Designing a minibinder against a bacterial carboxymuconolactone decarboxylase-like protein

How does a small protein grip a helical surface that mixes oily side chains with charged ones? Covering nonpolar groups releases water, but covering a charge can be costly without a partner for it. This site on a bacterial carboxymuconolactone decarboxylase-like domain-containing protein poses both problems, with leucine, methionine and aromatic rings among lysine, arginine and glutamate.

The target sequence is: MTVRLDPLAAAPSLMKEWQRASLAISGSLDPALAELIEIRSSQINGCANCINMHSTYARERGETEQRIYLLSAWREAPCYTDRERAALGWTEALTRICEGHTHEAAYEALKPHFSEEERVKLTLMINIINGWNRIAVGFGGFVDPAAIKASNKAAANKAAAA

The starting binder, a 92-residue minibinder, is: MPYMDQLINHYLPGQSLDSVIELLKEASKKSKMKNADDIKKAIREIVDKYMSDEYSDDDKDDMTETIFLMAAYRMGVNTDTGDISSLLKEIN

Modelled complex:
């Protein structure tokens, strides 16, 4: 994998601000829901670094392999709540916004499950993961093979303890 | 969040989120941490040790808060609830 630019070396102060905003937004949501949004957007955008990172975090927090594997086909899978489905629909509509507008129906599906404040939080979460997907894919991302090894080991240890 | 380890390494050369968490676990062996303020104080000591003195106290406080948010994020803390019990359990 080729790194085109190291954004931390090039603009560390702005990257720190972006990171802090991202952490604040992500932390304002239920962590299990946030990880589903992050994985799904990363799948759509083809960001391997982000898929690896967020699937690892989700597993460390108790997410199942089956829910991660089925996420790309969540509409057909019975293992997500109606609230999760509404959030995933919104994620897809906004992530694919340049491919066609499905956001009106996706927005209506949010209303029974999310307050107006929560809908803004979801939208900001989608924005930040799409932004991170662009940074990682655009500059080549920094995929550390040791980090992948550590992620796989942590997942195996947690599965064994269960 | 991509780039957490890289951001830490930029400001605290040689460190990662995992290494900071291990240092927090070591600090907890001496004195069990009870709340977010205890964790932030321990993080600030790590920042003081590894982050260059050319950075201001404000920069070090900012990095301390950033690392706290990263650790909270790693442990799935929902900051709206203020419940950091999973982070405390990991460190203690």
């Amino acid at each position: 994998m080729t790194v085109r630019l190291d954004p931390l070396a090039a603009a560390p102060s702005l990257m720190k601000e972006w990171q802090r905003a991202s952490l604040a937004i992500s932390g304002s949501l239920d962590p299990a829901l946030a990880e589903l949004i992050e994985i799904r957007s990363s799948q759509i955008n083809g960001c391997a670094n982000c898929i690896n990172m967020h699937s690892t975090y989700a597993r460390e927090r108790g997410e199942t392999e089956q829910r991660i594997y089925l996420l790309s086909a969540w509409r057909e899978a019975p293992c997500y709540t109606d609230r999760e489905r509404a959030a995933l629909g919104w994620t897809e509509a906004l992530t694919r916004i340049c491919e066609g507008h499905t956001h009106e129906a996706a927005y209506e599906a949010l209303k029974p499950h999310f307050s107006e404040e929560e809908r803004v939080k979801l939208t900001l979460m989608i924005n930040i993961i799409n932004g991170w997907n662009r940074i990682a894919v655009g500059f080549g991302g920094f995929v550390d093979p040791a980090a992948i090894k550590a992620s796989n080991k942590a997942a195996a240890n947690k599965a064994a303890a269960a | 969040m991509p780039y957490m380890d890289q951001l830490i390494n930029h400001y605290l050369p040689g460190q990662s989120l995992d290494s900071v968490i291990e240092l927090l676990k070591e600090a907890s062996k001496k004195s069990k941490m009870k709340n977010a303020d205890d964790i932030k104080k321990a993080i600030r000591e790590i920042v003081d040790k590894y982050m260059s003195d050319e950075y201001s106290d404000d920069d070090k406080d900012d990095m301390t808060e950033t690392i706290f948010l990263m650790a909270a994020y790693r442990m799935g803390v929902n900051t709206d609830t203020g419940d950091i019990s999973s982070l405390l359990k990991e460190i203690n």

The structures and binding effects here are all computed rather than measured, and may be mistaken. Each design makes one replacement in the baseline, the best binder so far, which at first is the starting sequence.

1. What does M63F, in the binder's fourth helix, do? Predicted binding is unchanged. Methionine only grazes the target's Lys16, while phenylalanine rests against it. The added contact apparently counts for little, and the baseline keeps Met63.

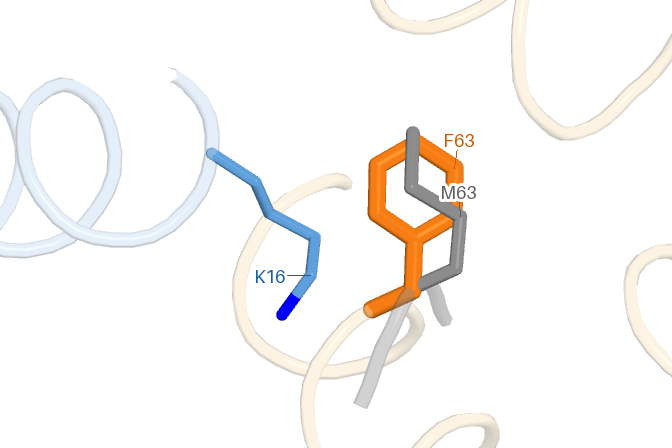
M63F is shown beside the target's Lys16, with the old side chain gray, the new one orange and target residues blue. Here and below, any dashes link polar atoms that lie close in one sampled model; the description keeps to bonds found in a majority of the models.

2. How does Y3W fare in the binder's N-terminal loop? It is predicted to be tolerated, without gain. Tyrosine lies against the target's Pro7, Leu8, Trp132 and Ile135, and tryptophan extends this to Ala136, although some fourth-helix contacts disappear. Either ring seems to suit this nonpolar patch, so Tyr3 stays.

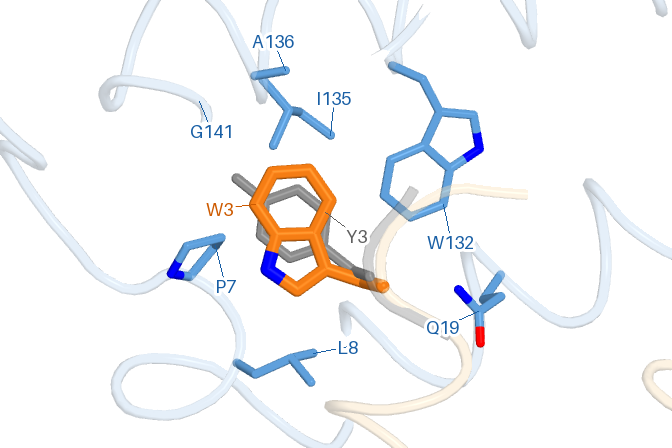
Y3W is shown with target residues including Pro7, Leu8, Trp132, Ile135 and Ala136.

3. What follows from D80I, in the loop after the fourth helix? Predicted binding stays about level. Isoleucine keeps aspartate's contact with the target's Ser28 but cannot form its salt bridge to Lys121. That ion pair appears dispensable, perhaps because water competes for both charges. The baseline is unaltered.

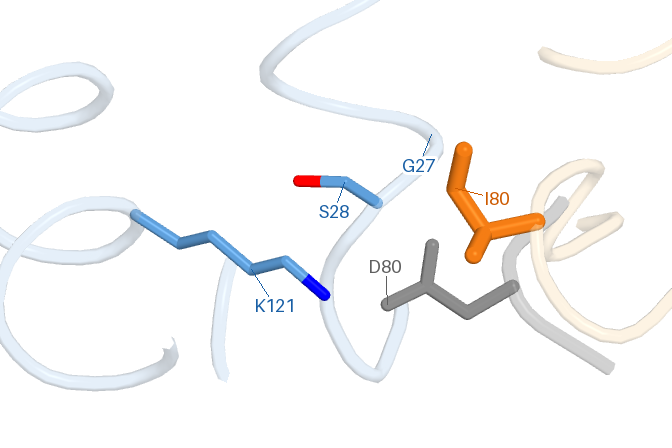
D80I is shown with the target's Gly27, Ser28 and Lys121.

4. What about Y73L, in the fourth helix? This replacement is predicted to impair binding. Tyrosine fits against the target's Leu23, Ser26 and Tyr57 and hydrogen bonds to Glu35, Glu38 and His54. Leucine retains only a backbone hydrogen bond to the target's Arg61. A long ring with a polar tip probably serves this mixed pocket as a shorter hydrocarbon cannot, and Tyr73 remains.

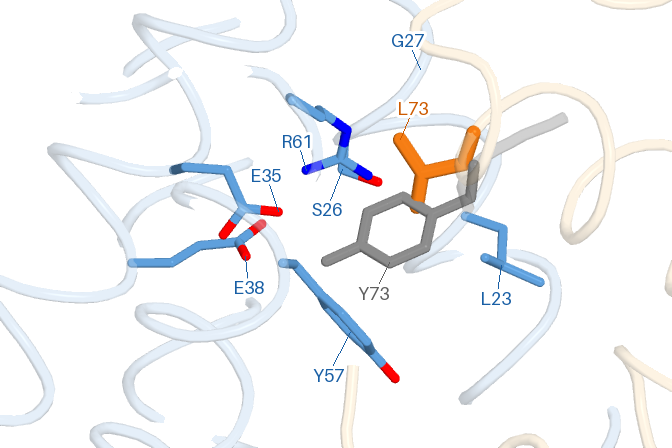
Y73L is shown with target residues including Leu23, Ser26, Glu35, Glu38, Tyr57 and Arg61.

5. Does T79V, in the loop beyond that helix, matter? The prediction is of no real change. Valine resembles threonine in shape but lacks its hydroxyl, so it trades a hydrogen bond to the backbone of the target's Gly27 for nonpolar contact there. The bond between the two backbones survives. The trade seems even, and valine is not adopted.

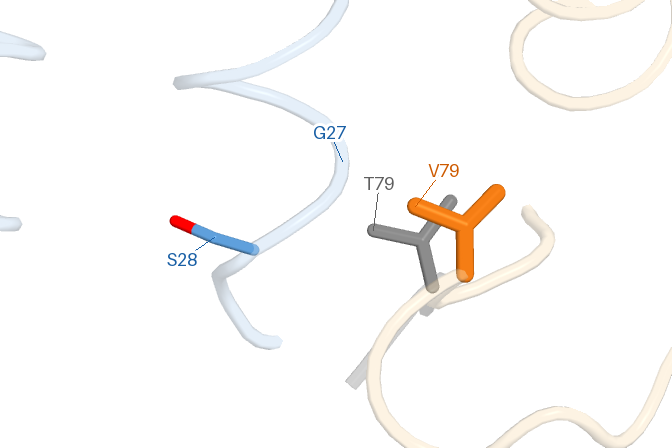
T79V is shown with the target's Gly27 and Ser28.

6. What happens with G76Q, in the same loop? Predicted binding is much as before. Glycine scarcely reaches the target's Pro31 and Arg61, whereas glutamine leans on Arg61. Several contacts near the binder's N-terminus are lost, possibly offsetting this, and Gly76 stays.

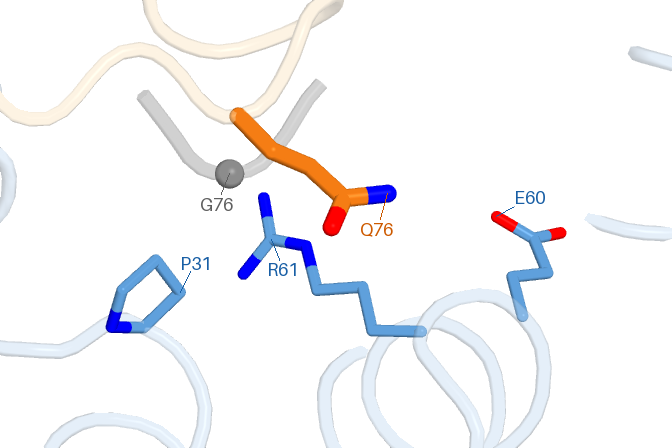
G76Q is shown with the target's Pro31, Glu60 and Arg61.

7. How does D62T affect the fourth helix's grip? It is predicted to be tolerated, with no advantage. Aspartate forms salt bridges with the target's Lys16 and Arg20, while threonine merely touches Lys16. The binder's Asp59 now pairs with that lysine, which may compensate. The baseline retains Asp62.

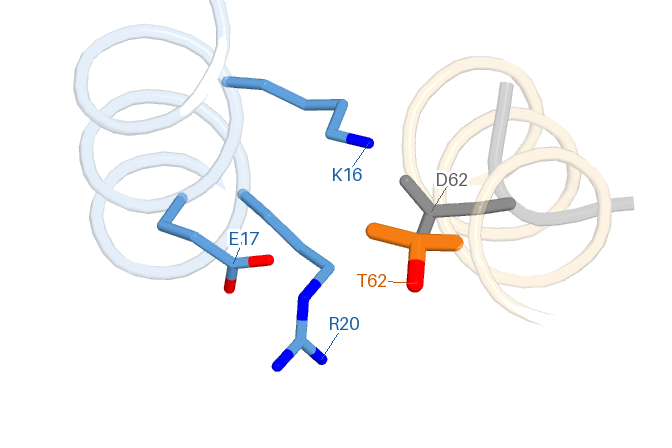
D62T is shown with the target's Lys16, Glu17 and Arg20.

8. And E65L, a turn farther along? Predicted binding is again unchanged. Glutamate and leucine both lie against the target's Arg20, suggesting that a negative charge is optional here. Glu65 is kept.

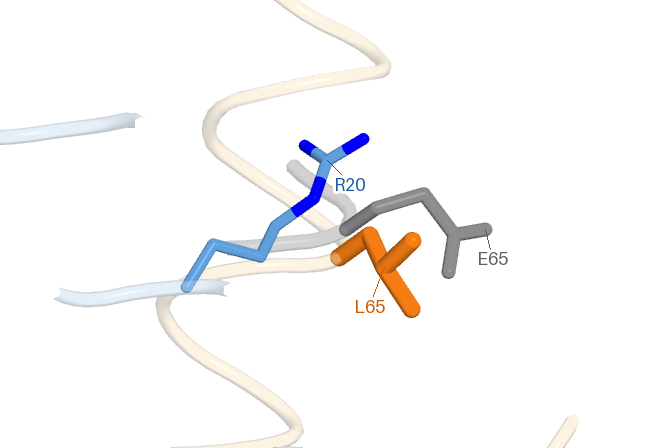
E65L is shown with the target's Arg20.

9. What does L69R, another turn along, bring? It is predicted to leave binding about the same. Arginine preserves leucine's contact with the target's Leu23, plausibly through its hydrocarbon stem, but brings a positive charge near the target's Arg20. A new hydrogen bond from the binder's Thr66 to Arg20 may balance the repulsion. Leu69 stays.

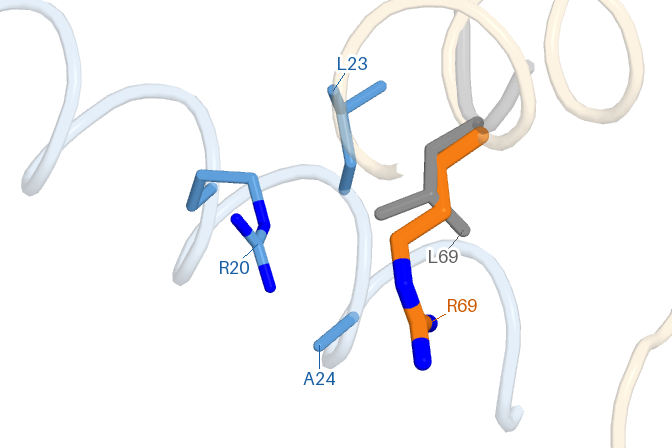
L69R is shown with the target's Arg20, Leu23 and Ala24.

10. What is the effect of N78M, in the loop after this helix? It is predicted to improve binding. Asparagine only skims the target from Gly27 to Pro31, while methionine settles against Leu29, Asp30 and Pro31. A flexible nonpolar chain probably fits this stretch better than a short amide, even though a few contacts elsewhere are lost. Met78 enters the baseline.

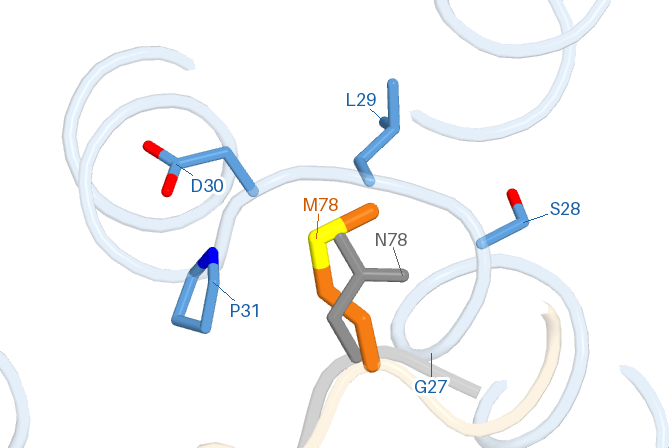
N78M is shown with the target's Gly27, Ser28, Leu29, Asp30 and Pro31.

11. What does Q6P do in the binder's first helix? Predicted binding is unaffected. Both residues only brush the target's Leu8. Proline often disrupts helices, but may be accommodated this near the start of one. Contacts gained elsewhere bring no evident benefit, and Gln6 remains.

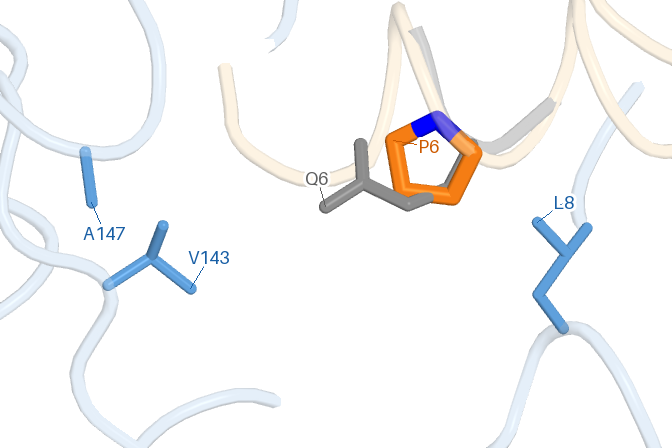
Q6P is shown with the target's Leu8, Val143 and Ala147.

12. How does T66I fare in the fourth helix? This design is expected to be a stronger binder. Threonine has only glancing contact with the target's Lys16, Arg20 and Leu23, whereas isoleucine nestles against Lys16 and Arg20. Their long stems offer nonpolar surface beneath the charged tips, a likely source of the gain. The binder's Met63 also meets Lys16, and its Tyr3 regains contact with the target's Ile135. Ile66 joins Met78 in the baseline.

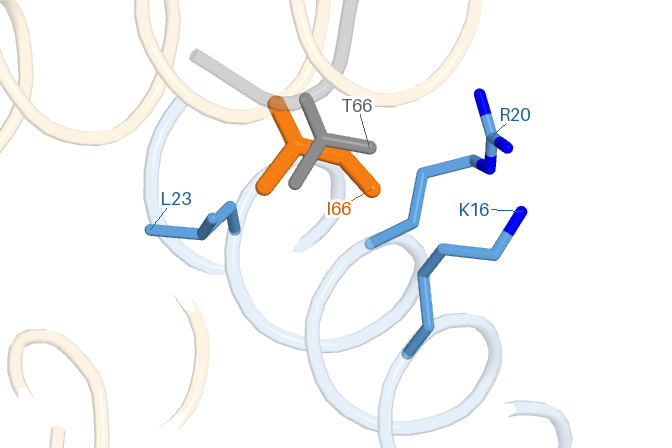
T66I is shown with the target's Lys16, Arg20 and Leu23.

13. What comes of T79L, next to the binder's Met78? It is predicted to be advantageous. In this baseline threonine makes only the backbone-to-backbone hydrogen bond with the target's Gly27. Leucine keeps it and also covers that glycine, while the binder's contacts with the target's Asn152 disappear. Valine touched Gly27 too, without benefit, so leucine's longer reach or the changed baseline may be responsible. Leu79 is carried forward.

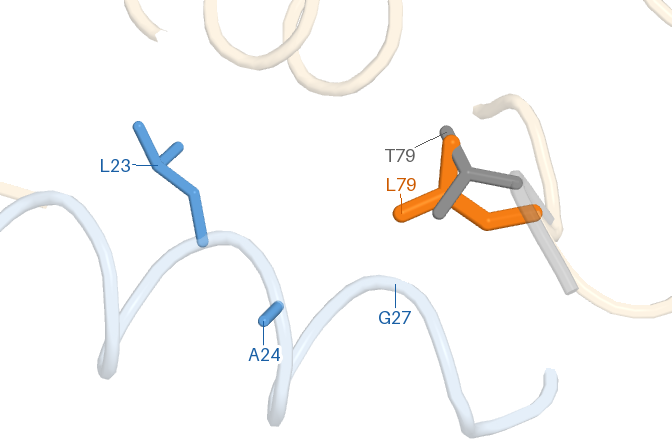
T79L is shown with the target's Leu23, Ala24 and Gly27.

14. What about L69I, in the fourth helix? Predicted binding is sharply reduced. Both isomers touch the target's Leu23, and losses elsewhere, between the binder's Met1 and the target's His54 and between the binder's Asp62 and the target's Arg20, hardly explain so large a fall. Isoleucine branches right beside the backbone, unlike leucine or the arginine tolerated earlier, and may fit poorly here. The baseline keeps Leu69.

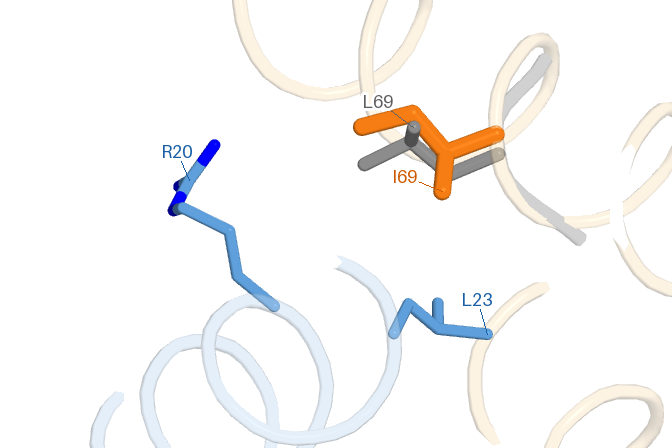
L69I is shown with the target's Arg20 and Leu23.

15. Does Q6S, in the first helix, make a difference? Predicted binding holds steady. Serine makes fuller contact with the target's Leu8 than glutamine does, yet with three unlike residues performing alike, this position seems to contribute little. Gln6 stays.

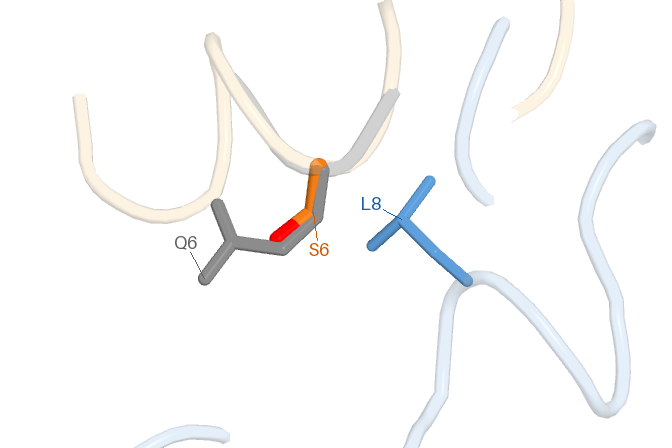
Q6S is shown with the target's Leu8.

16. What does P2N do in the N-terminal loop? It is predicted to be tolerated, but no better. Proline sits against the target's Met53 and Trp132, with a backbone hydrogen bond to Gln19. Asparagine instead hydrogen bonds to the target's Tyr57, and the binder's Met1 loses its hold on Ser22, Leu23 and His54. The contacts do not explain why this costs so little. Pro2 is retained.

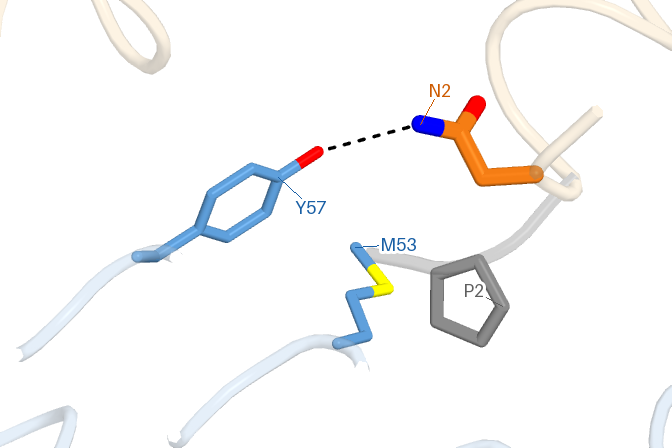
P2N is shown with the target's Met53 and Tyr57, the old binder laid onto the new pose.

17. What results from Y11G, in the first helix? The design is expected to be a weaker binder. Tyrosine lies along the target's Lys16, while glycine makes no lasting contact, and the binder's Met1 also loses touch with the target's Leu23. The missing ring may be to blame, as may glycine's tendency to loosen helices. Tyr11 stays.

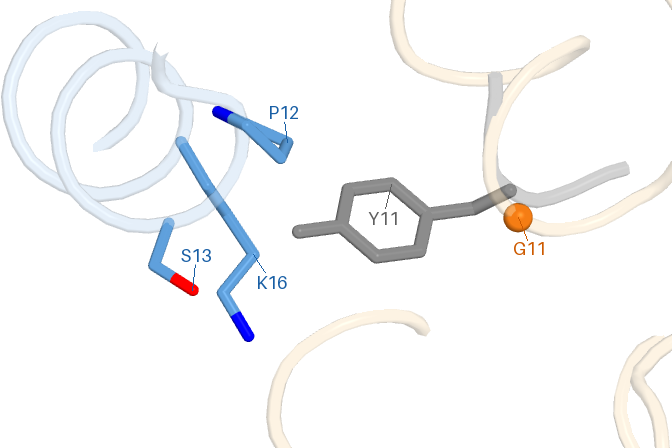
Y11G is shown with the target's Pro12, Ser13 and Lys16.

The best design combines N78M, T66I and T79L. It is predicted to bind far better than the starting binder, and its interface is modelled with confidence.

Its sequence is: MPYMDQLINHYLPGQSLDSVIELLKEASKKSKMKNADDIKKAIREIVDKYMSDEYSDDDKDDMTEIIFLMAAYRMGVMLDTGDISSLLKEIN

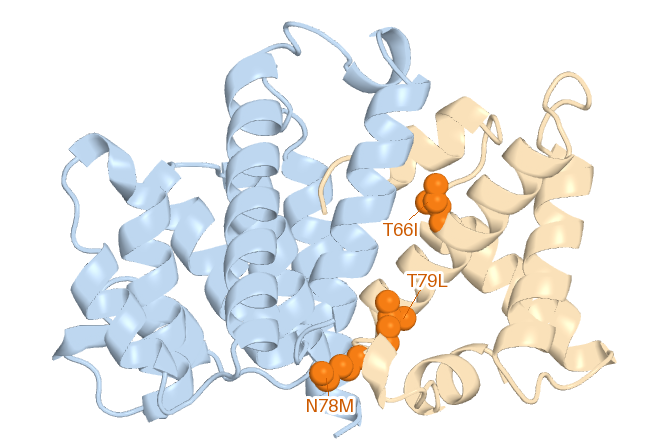
The final complex is shown with the target pale blue, the binder pale orange and the side chains that differ from the start as orange spheres.

So what does this target want? The predictions favor nonpolar side chains at three places where the starting binder has small polar ones: isoleucine at 66 against the target's Lys16 and Arg20, methionine at 78 against its Leu29, and leucine at 79 over its Gly27, with the backbone hydrogen bond intact. They also favor keeping the binder's Tyr73 for both ring contact and hydrogen bonding, Leu69 against the target's Leu23, and Tyr11 along the target's Lys16. At binder position 3, either tyrosine or tryptophan serves the patch around the target's Trp132.

The binder's acidic residues at 62, 65 and 80 form salt bridges in the final model, but each could be replaced singly in the starting binder without predicted loss. Extra contact at 6, 63 or 76 brings no predicted gain. What the predictions warn against is leucine at 73, glycine at 11 and, most strongly, isoleucine at 69, where even a change of branching appears costly.